# Fitting a minibinder around a valine on a homing endonuclease

A valine on one helix of the target, a LAGLIDADG homing endonuclease from Bacillota, offered a small hydrophobic knob for a binder to grip. The starting design, a helical minibinder of 72 residues, gathered side chains around it.

Target sequence: MYNYNSPNLNRFINRYHYAMPYLYPTTASPNCYRNNRYTTRVKSFSKDEAAAIAVLLGIDFNKSKFDLDEFWMGVNTELEHGKISSQTNVTGDDPIITGKIALAHLNEFPDYYKRLKVLEDEAKAYWNK

Starting binder: QKALEEGEKILYDKLRNEIGFSPEKAKELISQLKEKFEKNGIDYADFMSSVKGKYSAISILFEAALQIAQNQ

The predicted pose of the binder on its target:
Amino acid sequence: MYNYNSPNLNRFINRYHYAMPYLYPTTASPNCYRNNRYTTRVKSFSKDEAAAIAVLLGIDFNKSKFDLDEFWMGVNTELEHGKISSQTNVTGDDPIITGKIALAHLNEFPDYYKRLKVLEDEAKAYWNK
Amino acid sequence: QKALEEGEKILYDKLRNEIGFSPEKAKELISQLKEKFEKNGIDYADFMSSVKGKYSAISILFEAALQIAQNQ
């Protein structure tokens, strides 16, 4: 009989808790836990990855005001924001944490990332004159 | 009954071998995952028919199944 049940399940599940950073031990302890899943994305989430994130989060595209393409754009926008600096990459490129940020924004406004692109393009034109 | 899709077999094997769920529990979790796909609008069988270029996506689905199990 094969019995690998409780420690592995809890470790995987705890990865998705929104525990405050102050609840983690020192830097060494967080490194312990993140090493079980090397989830660093090279450049972007594929649409298949975005779909898998949406399934995990329970997104119902039949009832949502946004579709998979908008969610896919959202998770890649949030991934890109995290990659600006390692010091401010609070998601660690984790697909589930990144997906929750995108979902929260899209639940507020379904065209959130379309509007954000306009904002960012205008700001870039202003600051890069 | 149809043979397991390639991605579904990988997912089932991870649930059985890495976690240790019974065959019945692993199949139950996969069934619940299929229900989530119906809401997602993505065809489960088509998505799971090949793992080429999808290993990271399958890993995310494994985590989704674990979340389902935690909430049971």
């Amino acid at each position: 009989m094969y019995n690998y049940n409780s420690p592995n399940l809890n470790r995987f599940i705890n990865r998705y808790h929104y525990a405050m950073p102050y609840l983690y031990p020192t830097t060494a302890s967080p490194n312990c836990y993140r090493n079980n899943r090397y989830t660093t994305r090279v450049k972007s989430f594929s649409k298949d990855e975005a779909a898998a994130i949406a399934v995990l989060l329970g997104i119902d595209f039949n009832k949502s005001k946004f579709d998979l393409d908008e969610f896919w754009m959202g998770v890649n926008t949030e991934l890109e924001h995290g990659k600006i600096s390692s010091q401010t990459n609070v998601t660690g490129d984790d697909p589930i944490i990144t997906g929750k940020i995108a979902l929260a924004h899209l639940n507020e406004f379904p065209d959130y990332y379309k509007r954000l692109k306009v904002l960012e393009d205008e700001a870039k034109a202003y600051w890069n004159k | 009954q149809k043979a397991l899709e390639e991605g579904e077999k990988i997912l089932y094997d991870k649930l059985r071998n890495e976690i240790g769920f019974s065959p019945e529990k692993a199949k139950e979790l996969i069934s619940q995952l299929k229900e989530k796909f119906e809401k997602n609008g993505i065809d489960y069988a088509d998505f799971m028919s090949s793992v080429k270029g999808k290993y990271s996506a399958i890993s995310i689905l494994f985590e989704a199944a674990l979340q389902i199990a935690q909430n049971q």

That valine, the target's Val55, met the binder's Lys36, Phe37, Asn40 and Leu61. At each step, a script made substitutions in the incumbent, the best binder so far. All structures and outcomes here were computed predictions, not measurements.

## Step 1: glutamate 63 to aspartate, glutamine 67 to tyrosine

On the binder's fourth helix, Glu63 rested against the target's Tyr16, and Gln67 against its Leu56. In predicted binding, these substitutions made the design far inferior to the incumbent.

The variant had no reliable placement on the target, so its contacts could not explain why. The shorter acid may have lacked reach, or the tyrosine ring may have lacked room.

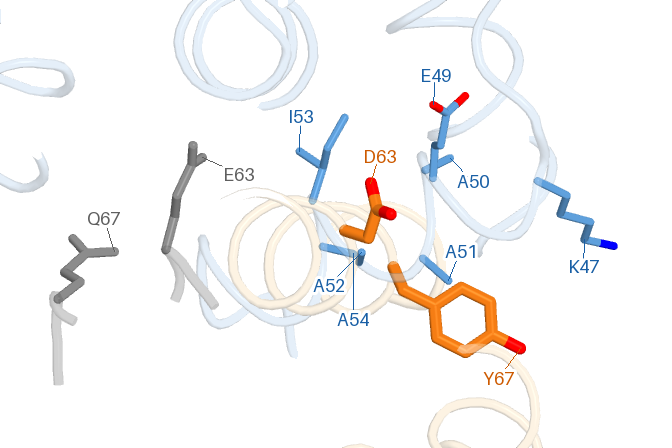
Glutamate 63 to aspartate and glutamine 67 to tyrosine, overlaid on the earlier pose, with old side chains gray, new ones orange and target residues, including Glu49, Ala52 and Ile53, blue. Here and below, any dashes link polar atoms that lie close in one sampled model; the discussion ignores those that don't recur across predictions.

## Step 2: lysine 36 to glutamate, alanine 57 to leucine

Lys36, on the second helix, touched the target's Val55, while Ala57, on the fourth, sat against its Asp48 and Glu49. The pair hurt predicted binding badly.

No dependable pose emerged. Leucine may have been too bulky and greasy for alanine's spot beside the acids, though the charge reversal could also have mattered.

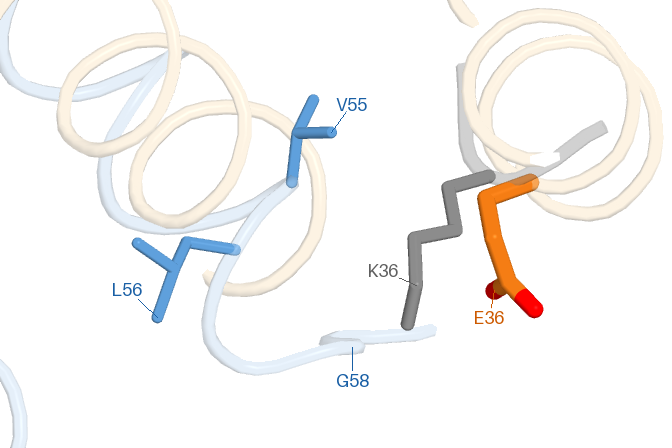
Lysine 36 to glutamate, overlaid on the earlier pose, with target Val55, Leu56 and Gly58.

## Step 3: lysine 36 to isoleucine, glutamine 70 to methionine

Hydrophobic side chains replaced Lys36, beside the target's Val55, and Gln70, which met its Ile13 from the fourth helix. For modelled binding, this was a long way backward.

The complex was too uncertain to inspect. Isoleucine branches near the backbone and may have been a poor substitute for lysine's flexible stem, but its effect was not isolated.

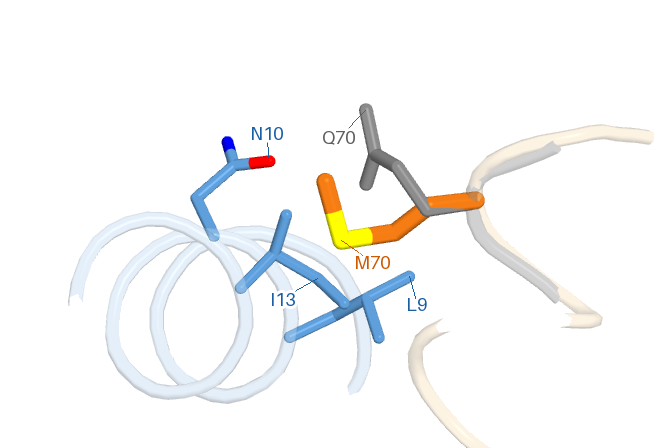
Glutamine 70 to methionine, overlaid on the earlier pose, with target Leu9, Asn10 and Ile13.

## Step 4: phenylalanine 37 to isoleucine, isoleucine 42 to threonine

Phe37, on the second helix, leaned on the target's Val55, and Ile42, in the following loop, on its Ala51. Predicted target engagement was greatly reduced relative to the incumbent.

The binder found no convincing position. Both substitutions removed hydrophobic surface, which might have loosened the interface or the binder's own core.

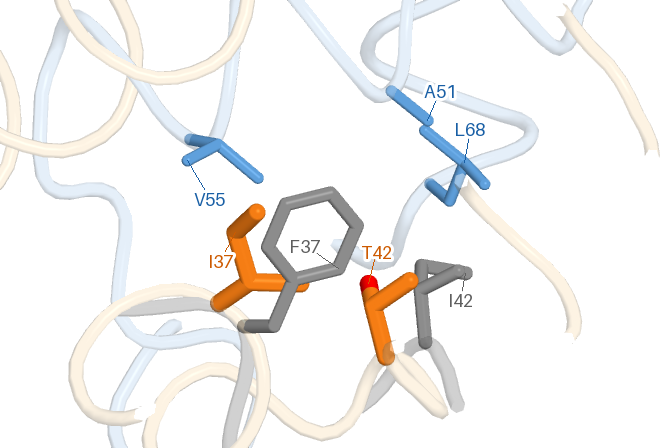
Isoleucine 42 to threonine and phenylalanine 37 to isoleucine, overlaid on the earlier pose, with target Ala51, Val55 and Leu68.

## Step 5: glycine 20 to valine, phenylalanine 37 to leucine

Gly20, in a binder loop, grazed the target's Tyr2, while Phe37 lay against its Val55. The substitutions left expected binding far below the incumbent's.

New contacts could not be trusted. Valine cannot easily adopt some turns open to glycine, and leucine lacks phenylalanine's broad face, so either could have been responsible.

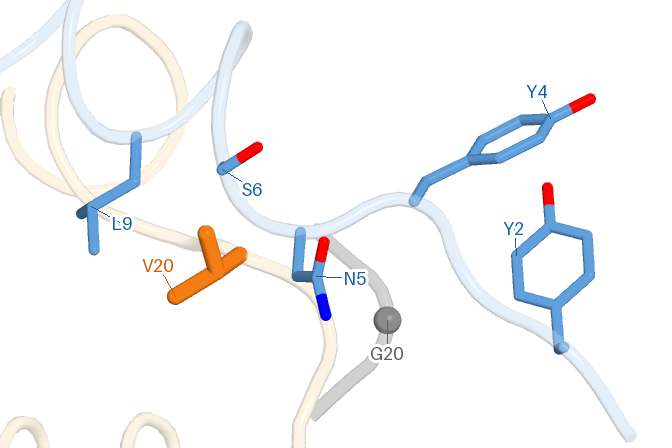
Glycine 20 to valine, overlaid on the earlier pose, with target Tyr2, Tyr4 and Leu9.

## Step 6: lysine 39 to tyrosine, alanine 64 to tyrosine

Lys39, on the second helix, brushed the target's Asp60 and Asn62, and Ala64, on the fourth, nestled against its Leu56. The tyrosines severely harmed computed binding.

The pose was unresolved. One plausible cause was crowding, with a large ring placed where only a methyl group had been.

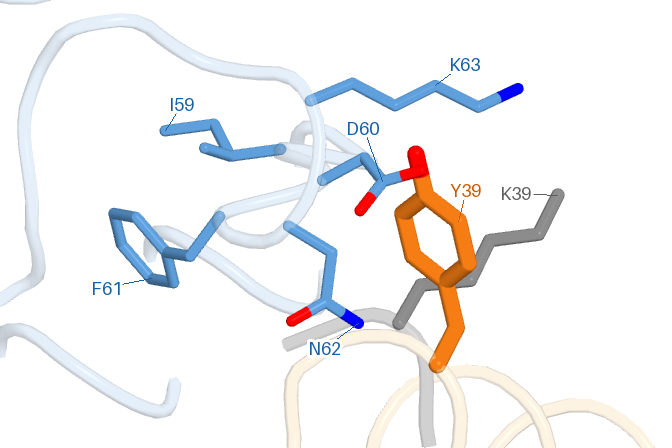
Lysine 39 to tyrosine, overlaid on the earlier pose, with target Asp60, Phe61 and Asn62.

## Step 7: phenylalanine 37 to histidine, glutamate 63 to aspartate

In the incumbent, Phe37 met the target's Val55 and Glu63 its Tyr16. In terms of predicted binding, replacing them was a major setback.

Again, no pose was reliable. Histidine keeps a ring but is more polar, perhaps suiting valine poorly. Every replacement of Phe37 had fared badly, though always alongside another substitution.

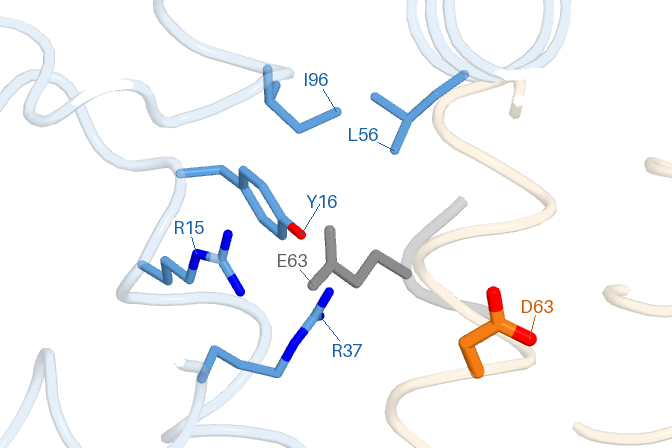
Glutamate 63 to aspartate, overlaid on the earlier pose, with target Arg15, Tyr16 and Leu56.

## Step 8: lysine 54 to serine, glutamine 70 to alanine

Lys54, in the loop before the fourth helix, lay against the target's Asp48, and Gln70 against its Ile13. With both shortened, modelled engagement fell below the incumbent's.

Ser54 only skimmed the target's Glu49, and Ala70 its Leu9. The binder shifted, bringing Phe47 onto the target's Ala52, and Ser50 and Val51 to its Asp48, the serine through a hydrogen bond. Those gains apparently did not offset the lost packing.

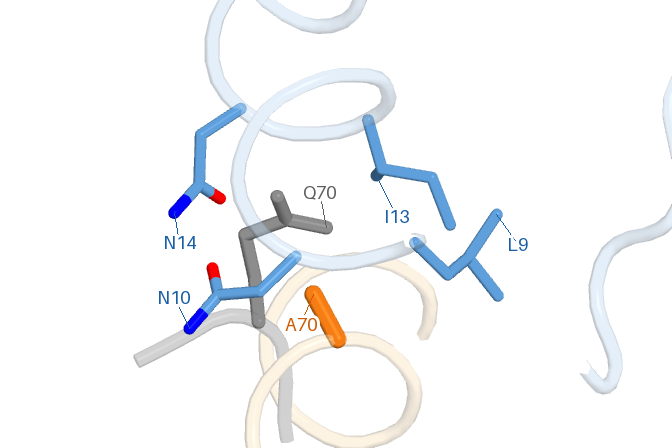
Glutamine 70 to alanine, with target Leu9, Asn10, Ile13 and Asn14.

## Step 9: lysine 39 to arginine, alanine 64 to leucine

Lys39 lightly touched the target's Asp60 and Asn62, while Ala64 faced its Leu56. This pair produced a binder predicted to be much weaker than the incumbent.

Arg39 kept lysine's faint contacts, and Leu64 reached the target's Val55 as well as Leu56. The shifted binder gained contacts through Phe47 and Ser50, but Lys54 and Ala57 left the target's Asp48, and Leu61 left its Val55. As with tyrosine, bulk at position 64 may have disturbed a close fit.

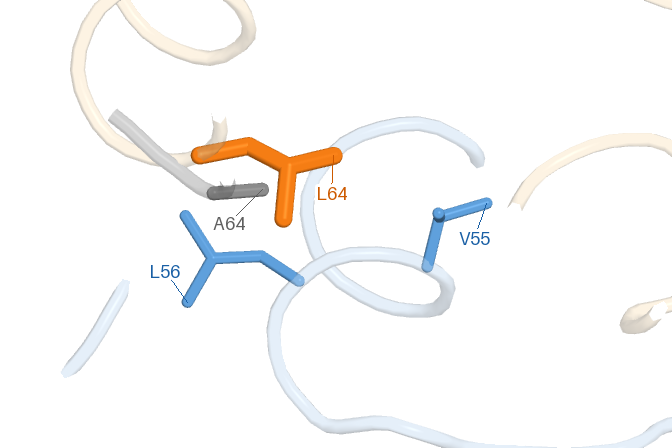
Alanine 64 to leucine, with target Val55 and Leu56.

## Step 10: isoleucine 19 to threonine, isoleucine 60 to alanine

Ile19, on the first helix, touched the target's Phe12. Ile60, on the fourth, sat among its Glu49, Ala52, Ile53 and Pro95. Exchanging the isoleucines sharply hurt expected binding.

No credible pose remained. Alanine probably could not fill the largely hydrophobic hollow around position 60, although threonine may have contributed.

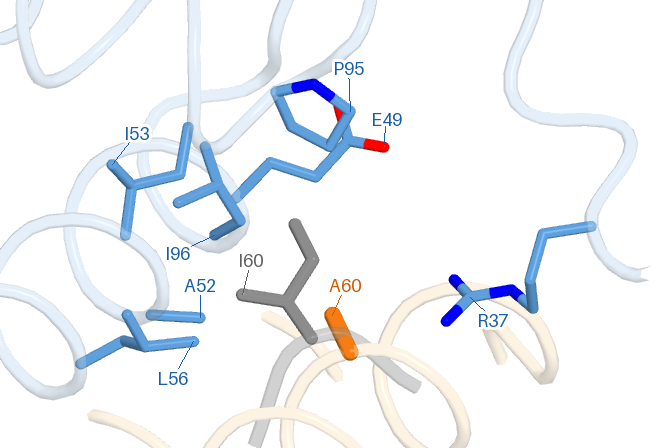
Isoleucine 60 to alanine, overlaid on the earlier pose, with target Glu49, Ala52, Ile53 and Pro95.

## Step 11: isoleucine 19 to arginine, glutamate 63 to methionine

Both original residues met target rings, Ile19 at Phe12 and Glu63 at Tyr16. For computed binding, the change was a move backward.

In a shifted pose, Arg19 found no lasting partner and Met63 merely grazed the target's Leu56 and Ile96. The binder's Leu61 and Gln70 also lost packing. Arginine's positive charge may have been unwelcome near the target's Arg11 and Arg15.

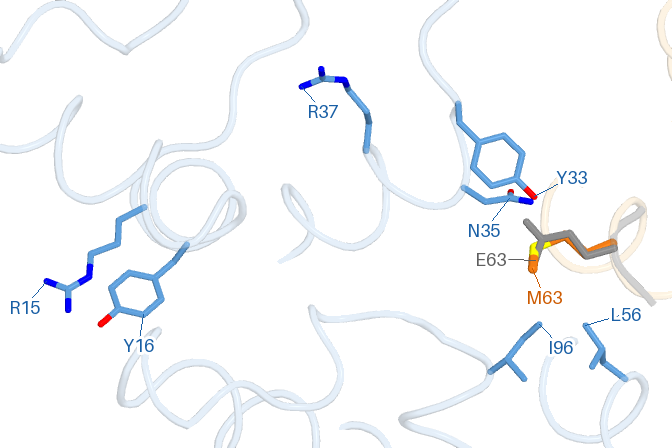
Glutamate 63 to methionine, with target Tyr16, Leu56 and Ile96.

## Step 12: isoleucine 19 to glutamate, asparagine 40 to glutamine

The incumbent was still the starting design, with Ile19 against the target's Phe12 and Asn40, on the second helix, against its Val55. Predicted engagement improved, and both substitutions were carried forward.

Gln40, one methylene longer than asparagine, hydrogen-bonded to the target's backbone at Ala54 and Ile59 and lay along its Gly58, Ile59 and Asp60. Its own backbone bonded to that of the target's Phe61. As the binder shifted, Lys36 bonded to the target's Val55 backbone, and Lys39 made a backbone hydrogen bond to its Asn62. Meanwhile, Leu61 and Gln70 lost packing, and the binder's Asp46 approached the like-charged target Asp48.

Glu19 just reached the target's Arg11 and Arg15. Charge complementarity there and the new hydrogen bonds could both have helped.

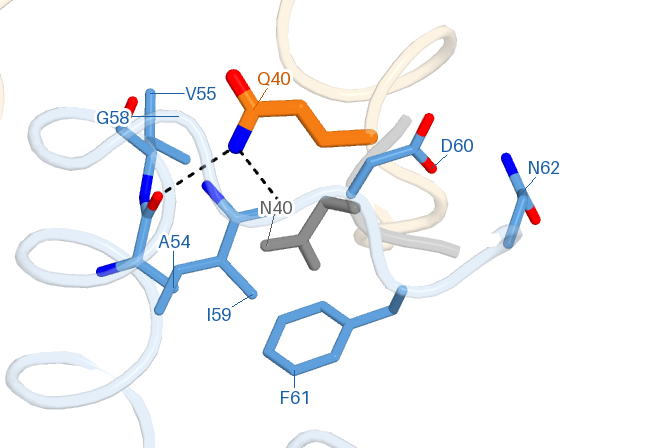
Asparagine 40 to glutamine, with target Ala54, Val55 and Gly58 through Asn62.

## Step 13: glutamine 40 to serine, glutamate 63 to alanine

Gln40 lay along the target's loop, while Glu63 now only brushed its Leu56. Trimming both left predicted binding on par with the incumbent, which stayed in place.

Ser40 lost glutamine's side-chain bonds but kept the backbone bond to the target's Phe61, and Ala63 met its Tyr16. The binder's Ile42 and Leu61 gained packing, Lys36 lost its hydrogen bond, and Asp46 moved clear of the target's Asp48. Either these changes balanced out, or glutamine's side chain mattered less than its contacts suggested.

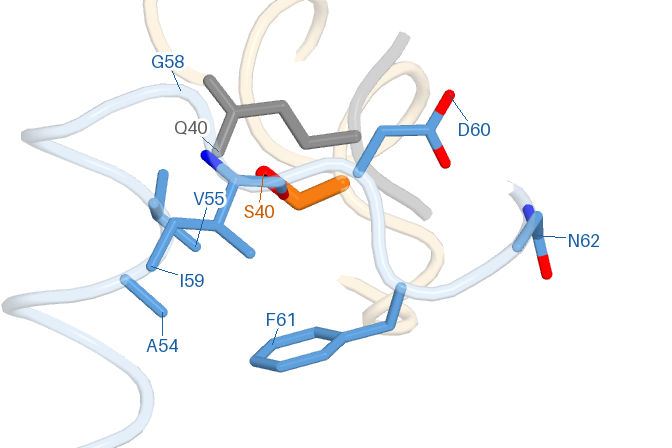
Glutamine 40 to serine, with target Ala54, Ile59 and Phe61.

## Step 14: glutamate 19 to serine, isoleucine 60 to histidine

Glu19 skirted the target's Arg11 and Arg15, and Ile60 still filled the hollow by its Ala52, Ile53 and Pro95. These substitutions did great harm to modelled binding.

The variant could not be placed with confidence. A flat, polar histidine probably suited the hollow poorly, though losing glutamate's charge may also have counted.

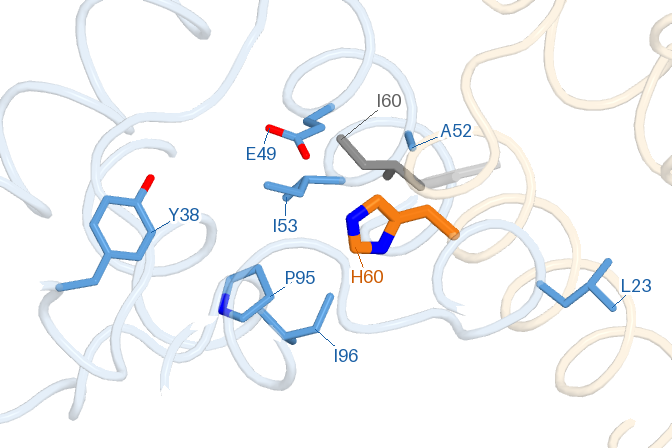
Isoleucine 60 to histidine, with target Glu49, Ala52, Ile53 and Pro95.

## Step 15: glutamate 18 to arginine, leucine 66 to phenylalanine

Glu18, on the first helix, made glancing contact with the target's Tyr18, while Leu66, on the fourth, had no consistent target partner. In expected binding, the pair was a large retreat.

The pose moved, but neither new side chain held on to the target. The contacts did not explain the loss.

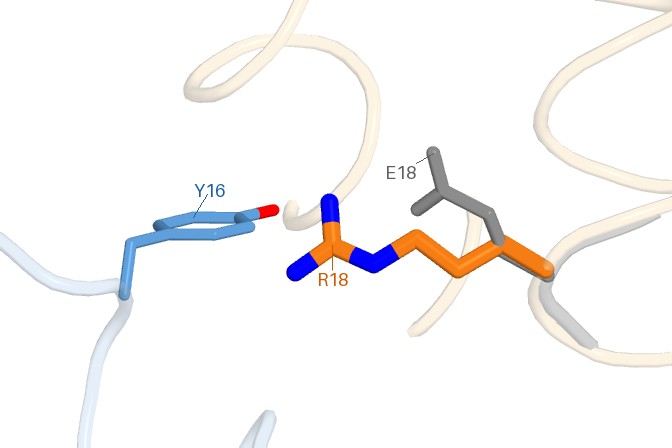
Glutamate 18 to arginine, with the old binder overlaid on the new pose and target Tyr16 drawn.

## Step 16: lysine 54 to asparagine, glutamine 70 to alanine

In the incumbent's pose, neither the loop's Lys54 nor the fourth helix's Gln70 touched the target consistently. Computed engagement improved with their replacement, and both substitutions were kept.

Asn54 hydrogen-bonded to the target's Ser46, while Ala70 remained without a partner. A shift also separated the binder's Asp46 from the target's Asp48. The new bond and reduced repulsion were plausible reasons. Ala70 had also appeared in step 8, but on a different incumbent, so that comparison could not isolate asparagine's contribution.

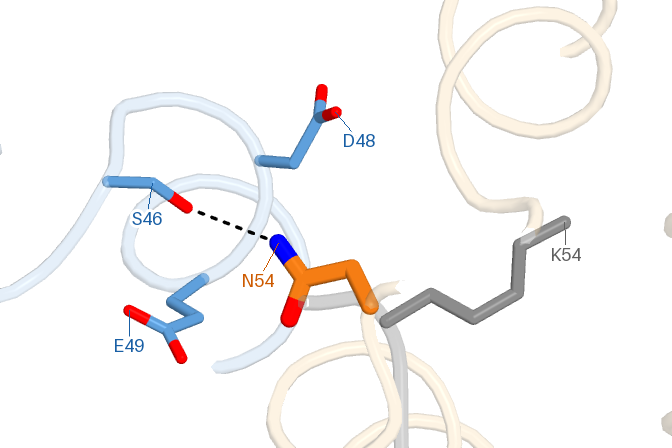
Lysine 54 to asparagine, with target Ser46, Asp48 and Glu49.

## The resulting design

The best design came from step 16, with predicted binding far better than at the start. It carried isoleucine 19 to glutamate, asparagine 40 to glutamine, lysine 54 to asparagine and glutamine 70 to alanine, and its interface was modelled with confidence.

Final binder: QKALEEGEKILYDKLRNEEGFSPEKAKELISQLKEKFEKQGIDYADFMSSVKGNYSAISILFEAALQIAANQ

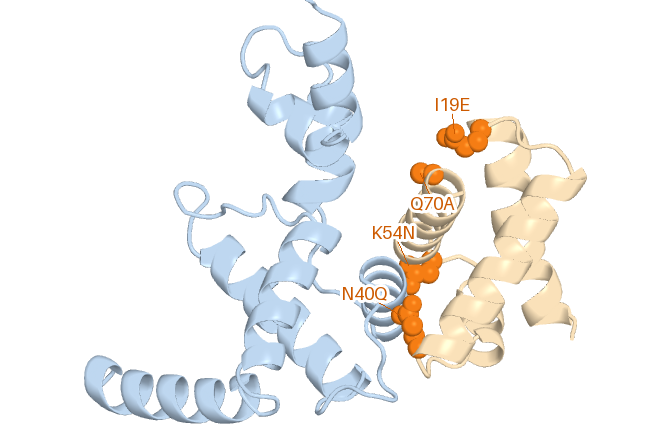
The whole final complex, with the target pale blue, the binder pale orange and side chains that differ from the start as orange spheres.

## What this target wanted from a binder

The predictions favored a close-fitting hydrophobic center: Phe37, Ile42 and the stem of Lys36 around the target's Val55, Phe47 against its Ala51 and Ala52, and Ile60 in the hollow by its Ile53 and Pro95. Small alanines suited binder positions 57 and 64.

Around that center, they favored hydrogen bonding. Binder positions 39 and 40 engaged the target's loop, with glutamine at 40 retained and serine tolerated in one pairing. The binder's Ser50, Asn54 and Ser56 bonded to the target's Asp48, Ser46 and Glu49, respectively. An acid at position 19 appeared compatible with the nearby target arginines.

Because substitutions came in pairs, the cautions remain inferences. The predictions argued against adding bulk at binder positions 57 or 64, replacing Lys36 or Phe37, putting a positive charge at 19, or giving position 60 a small or polar side chain.